User: What chemical problem does a binder face on the formylmethanofuran dehydrogenase subunit E domain-containing protein from a Thermoprotei archaeon?

Target sequence: MLSPEEAVKFHGHAGPFLAWGYRAGRLATEKLKPNGIKEMSCVAKLPLEIPYTCIVDGVQAGSCCTLGKQNLKVEPGDEVELTFKCNGRILKVAPALDLKRLLLRHGKREAYKFVMKMSENMLFRVVEENGR

Starting 90-residue minibinder: SAIEIMKRALRKKIREMERFAEEAEDEEDRELYEEIIELAKGFLRGELSEEEKAELKRKKARAVQRLNKEQRNVVVDIMFIIHMIEQMLQ

Backbone model:
Amino acid sequence: MLSPEEAVKFHGHAGPFLAWGYRAGRLATEKLKPNGIKEMSCVAKLPLEIPYTCIVDGVQAGSCCTLGKQNLKVEPGDEVELTFKCNGRILKVAPALDLKRLLLRHGKREAYKFVMKMSENMLFRVVEENGR
Amino acid sequence: SAIEIMKRALRKKIREMERFAEEAEDEEDRELYEEIIELAKGFLRGELSEEEKAELKRKKARAVQRLNKEQRNVVVDIMFIIHMIEQMLQ
């Protein structure tokens, strides 16, 4: 998995949607604890437009889920929801804050820093489902 | 110096929060903006007293609780200022 600095370099710039996706990938990895690079999958449901799609780069940098390994898939949706699956456990992750408002009011660089430093409780609404 | 760069950033953020307070339609939101602005201006005039540092901690704890419960956007904006001050107090 990439460091935050490597994630920014991979993506090309620092923004709050990249940061949110990165931290969501780290959250899922810590909670589900995959025992190899193929054991966790993610379905990213989100609007198929910038800046929402920057979340996908974040998930790839922050977890083992990548488009190339086909354990990351992107689906269109009106709101952001990431569904991680690992060993019969299902973790659904959605924003606990308005990422677009954060970007517009505080700017790309400051919003990135804020998202990288906020507690998980302020960033994510998390629901865990078993047997799915 | 690093601290003076941080203080300039805080002054800029205070001006943004003053605009947010003026634009706020909810009286409680406006009051919350004004309270944090006053604390931040006090910090820029000199170091916070131990009482003011305790007040900052209480405001942070209340803001986190409200964000988790009510998800109010004003609370997120307030956390920007609290975080900036905390960075300079370390």

Expert: The site mixes greasy and charged side chains. The target's L97, L102, F114 and M122 lie among its basic R101, R105 and K117 and acidic D98 and E110, so a binder must cover hydrophobic surface while accommodating both charges. All structures and outcomes here are model predictions, untested by experiment.

User: The first round edits the binder from N to H at position 73. Is it predicted to bind worse than the starting design?

Expert: Yes, far worse. N73, in helix 4, rests against the target's R101 and hydrogen-bonds to it through the binder's backbone. Histidine yields no reliable pose, perhaps because its ring is too bulky.

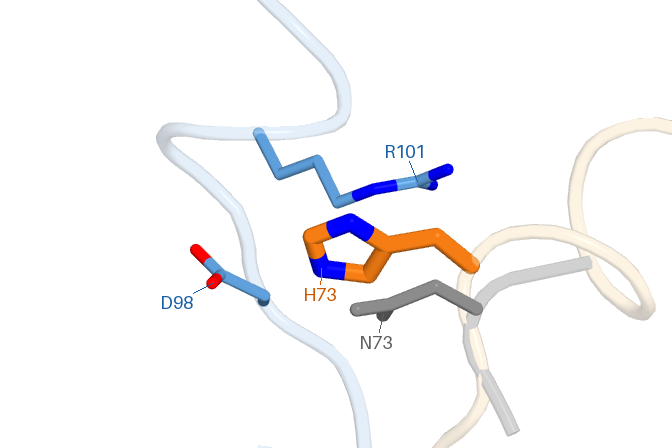
N to H at position 73, overlaid on the earlier pose near D98 and R101, with the old side chain gray, the new one orange and target residues blue. Here and below, any dashes link polar atoms that lie close in one sampled model; some don't hold up in repeat predictions, and the text doesn't count them.

User: Verdict on N to Y at position 73?

Expert: Strongly detrimental, by prediction. This larger ring also leaves the binder without a dependable placement, suggesting limited room beside the target's R101.

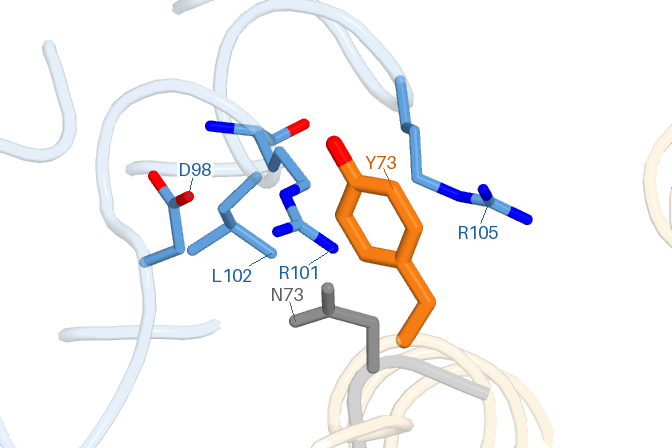
N to Y at position 73, near the target's D98, R101, L102 and R105.

User: Which way does K to L at position 60 shift predicted affinity?

Expert: Sharply upward, making this the running best. K60, in helix 3, has no stable target contact, and leucine only grazes the target's M122. The binder shifts, however: its A61 settles against the target's N121 and M122, while its K13, F20 and L67 lose contacts with H106, R105 and M122, respectively. Removing a charge may let helix 3 seat better, though leucine's own contact explains little.

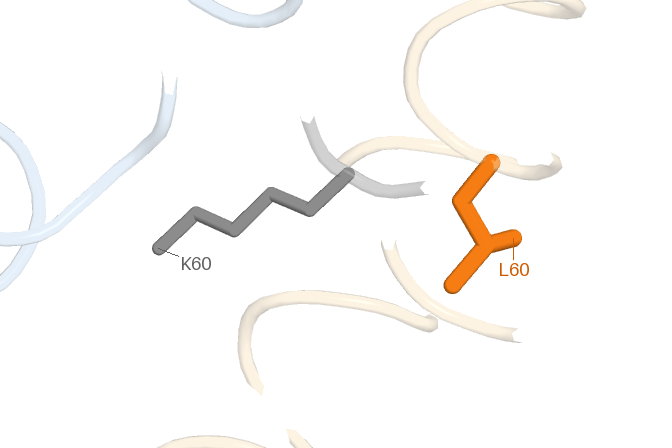
K to L at position 60, with the old binder overlaid on the new pose and no target residue close enough to draw.

User: With R to W at position 72 and F to I at position 80, is predicted binding worse than the running best's?

Expert: Yes, much worse, with no trustworthy pose. In helix 4, R72 hydrogen-bonds to the target's A96 backbone and F80 lies against its L102, H106 and F114. Either losing that bond or shrinking the hydrophobic side chain could be responsible.

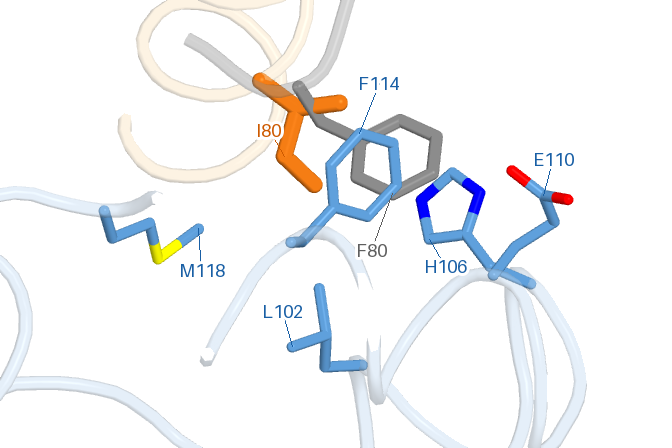
F to I at position 80, among the target's L102, H106, E110, F114 and M118.

User: Verdict on N to D at position 73?

Expert: Beneficial in the model, and it carries forward. Aspartate keeps asparagine's size and its packing on the target's R101 but adds a salt bridge there, which plausibly outweighs repulsion from the target's nearby D98. The binder's K69 also switches partners, from the target's E79 to D98.

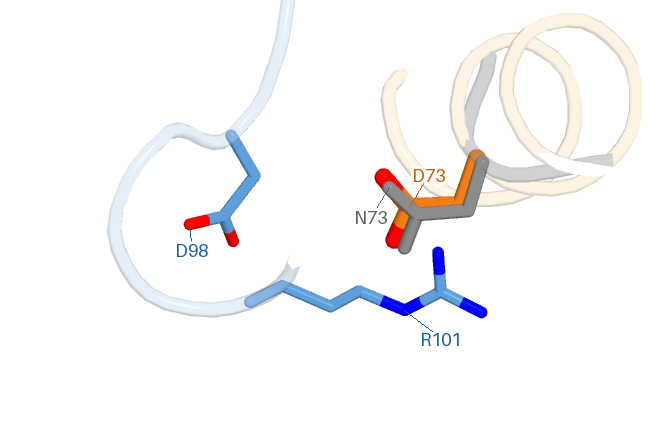
N to D at position 73, beside the target's D98 and R101.

User: Where does D to Q at position 73 send predicted affinity?

Expert: Steeply downward. Glutamine still touches the target's R101 and hydrogen-bonds to its D98 backbone, but the salt bridge is gone. Since neutral asparagine is tolerated, extra length probably matters too.

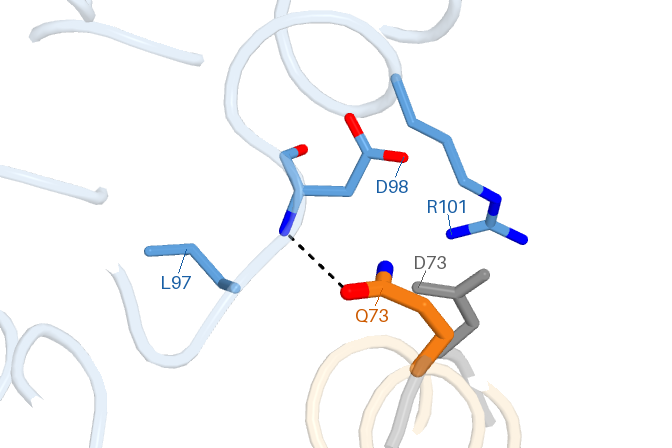
D to Q at position 73, near the target's L97, D98 and R101.

User: Are E to A at position 16 and D to E at position 73 together expected to weaken binding?

Expert: Yes, greatly. Position 16 has no lasting target contact either way. Glutamate at 73 keeps the bridge to the target's R101, yet the binder's A61, V64 and Q65 each lose a contact. The longer acid may displace helix 3, but the edits cannot be separated.

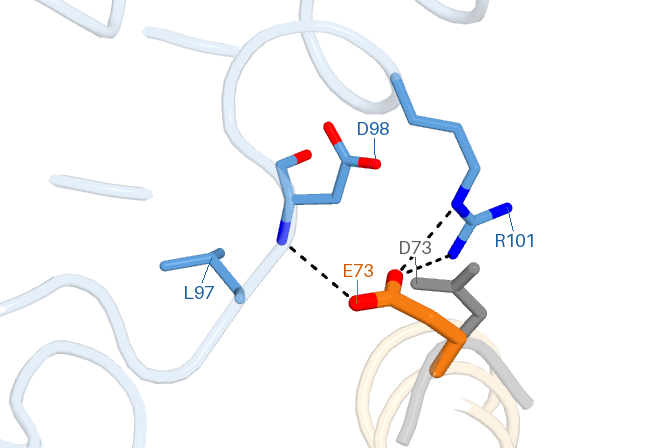
D to E at position 73, near the target's L97, D98 and R101.

User: Verdict on M to S at position 79?

Expert: Neutral, as modelled, so methionine stays. From helix 4 it touches the target's F114, M118 and M122, whereas serine reaches only F114. The two extra contacts apparently contribute little.

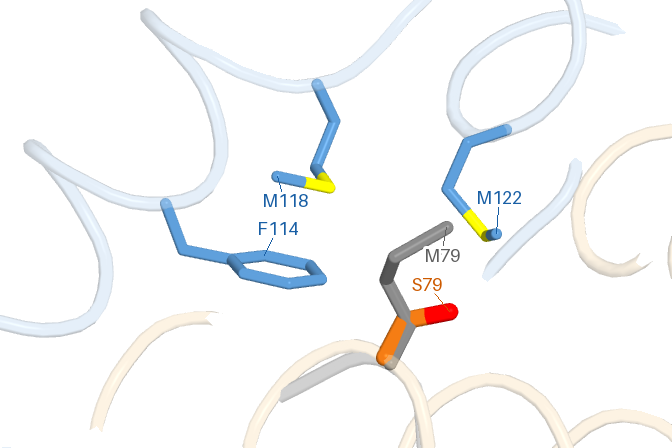
M to S at position 79, facing the target's F114, M118 and M122.

User: How does Q to K at position 65 move predicted affinity?

Expert: Far downward. Q65, in helix 3, hydrogen-bonds to the target's backbone at N121 and F124, while its own backbone bonds to R125. Lysine contacts only N121. An amide can both donate and accept hydrogen bonds, which likely suits this exposed backbone.

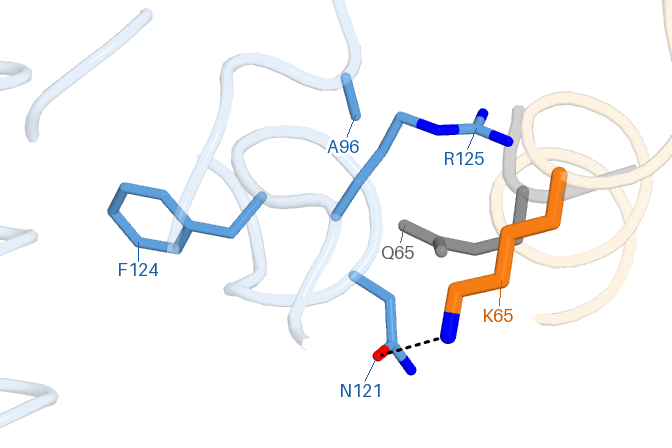
Q to K at position 65, near the target's A96, N121, F124 and R125.

User: Is the binder predicted to be worse after D to E at position 77?

Expert: Yes, by a wide margin. D77, in helix 4, forms salt bridges with the target's R101 and R105. Glutamate keeps the charge but gives no convincing pose, so the acid's reach seems important.

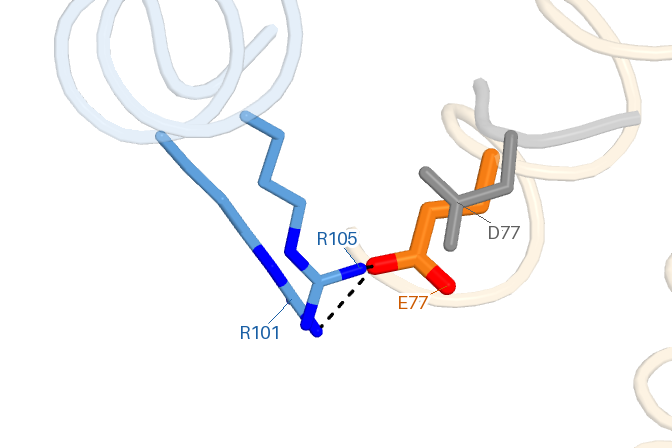
D to E at position 77, beside the target's R101 and R105.

User: Verdict on D to K at position 73?

Expert: Heavily detrimental in the prediction, with no settled pose. A long cation replaces the acid paired with the target's R101, presumably turning attraction into repulsion.

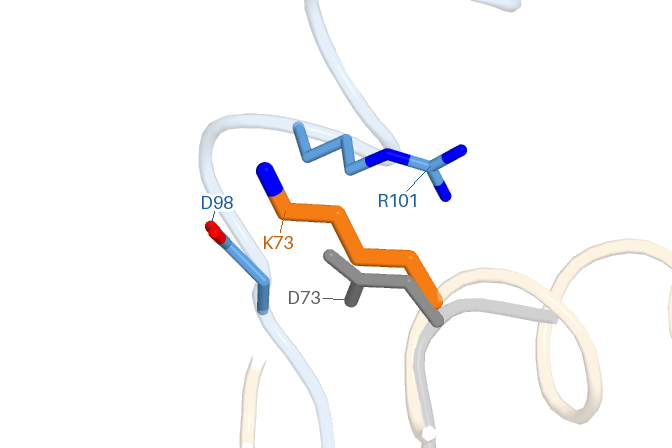
D to K at position 73, overlaid on the earlier pose near the target's D98 and R101.

User: Which direction is affinity expected to take with V to D at position 64 and D to R at position 73?

Expert: Sharply down, and the placement becomes uncertain. V64, in helix 3, nestles against the target's A96 and M122, an awkward place for charge, while arginine at 73 would face the target's R101. Either could do the damage.

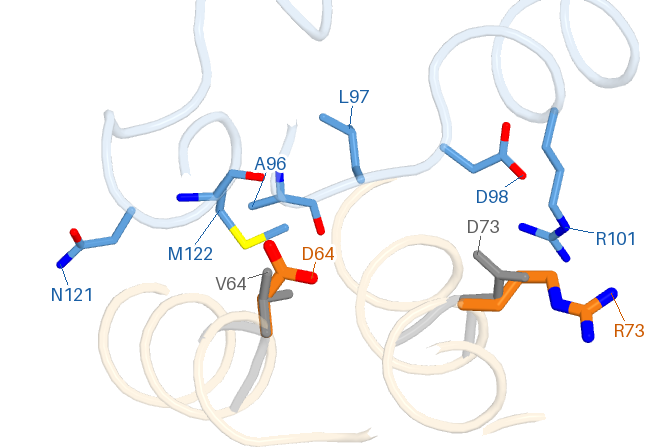
V to D at position 64 and D to R at position 73, overlaid on the earlier pose near the target's A96, D98, R101 and M122.

User: Does A to R at position 61 make a worse binder in the model?

Expert: Yes, far worse. The small A61 sits against the target's N121 and M122. Arginine produces no credible pose, possibly because it cannot fit there.

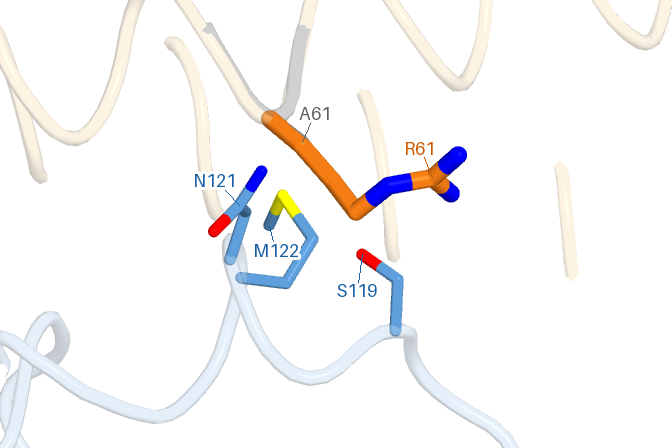
A to R at position 61, overlaid on the earlier pose near the target's S119, N121 and M122.

User: Verdict on D to Q at position 77?

Expert: Predicted to be very detrimental, without a reliable pose. Glutamine is longer and lacks the charge that pairs with the target's R101 and R105. Taken with glutamate's result, this suggests a need for a short acid.

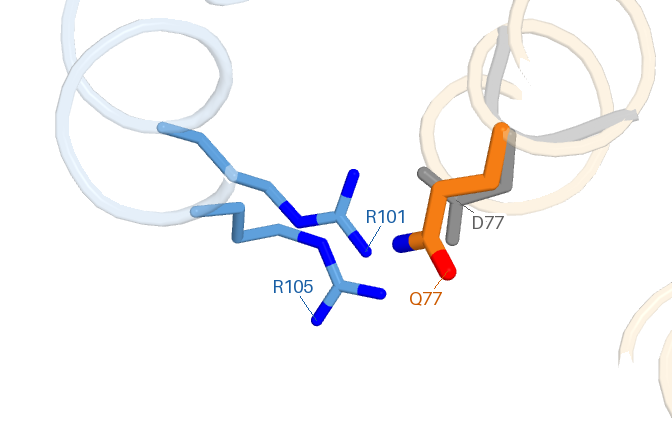
D to Q at position 77, overlaid on the earlier pose near the target's R101 and R105.

User: Which way does Q to D at position 65 push predicted affinity?

Expert: Steeply down, with no dependable placement. Aspartate is shorter and cannot donate hydrogen bonds, so it probably cannot reproduce glutamine's links to the target's N121 and F124 backbone.

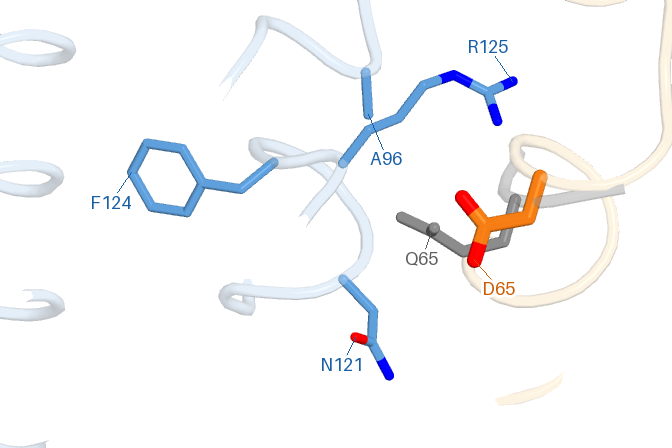
Q to D at position 65, overlaid on the earlier pose near the target's A96, N121, F124 and R125.

User: After A to L at position 40 and H to F at position 83, is predicted binding worse?

Expert: No, it is better, and both edits are kept. Position 40, in helix 2, makes no consistent target contact before or after. In helix 4, H83 touches the target's F114, K117 and M118, while F83 touches K113, F114 and K117. Phenylalanine may suit the neighbouring ring and lysine carbon chains, but neither edit is tested alone.

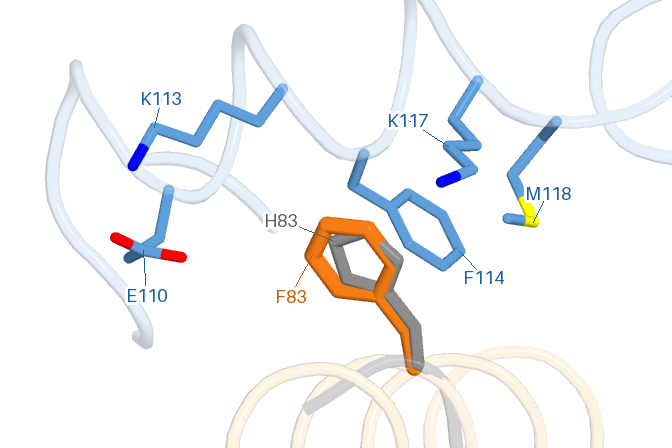
H to F at position 83, among the target's E110, K113, F114, K117 and M118.

User: Which design is best overall, and what does this target want?

Expert: The best carries L40, L60, D73 and F83, and is predicted to bind far better than the start.

Final sequence: SAIEIMKRALRKKIREMERFAEEAEDEEDRELYEEIIELLKGFLRGELSEEEKAELKRKLARAVQRLNKEQRDVVVDIMFIIFMIEQMLQ

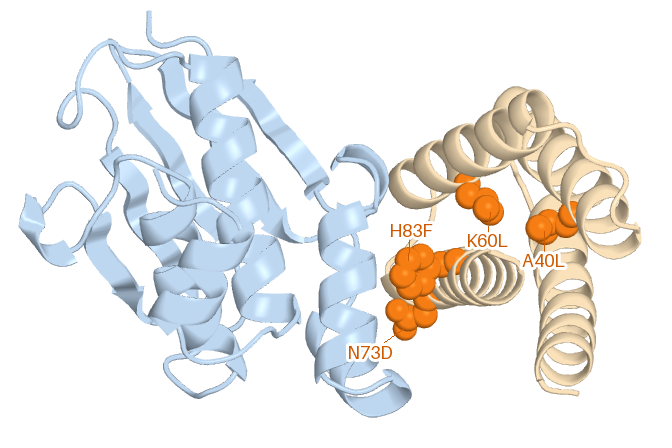
The final complex, with the target pale blue, the binder pale orange and side chains that differ from the start as orange spheres.

The predictions favor short acids at binder positions 73 and 77, paired with the target's R101 and, for 77, R105. They also favor hydrophobic cover around the target's F114, supplied by the binder's V76, F80 and F83, though none is tested in isolation and neighbouring position 79 tolerates serine. Along helix 3, they prefer leucine at 60, a small residue at 61 and glutamine at 65 to bond with the target's backbone, with V64 contacting the target's A96 and M122. They argue against rings, long side chains or positive charge at 73, lengthening 77, arginine at 61 and either charge at 65.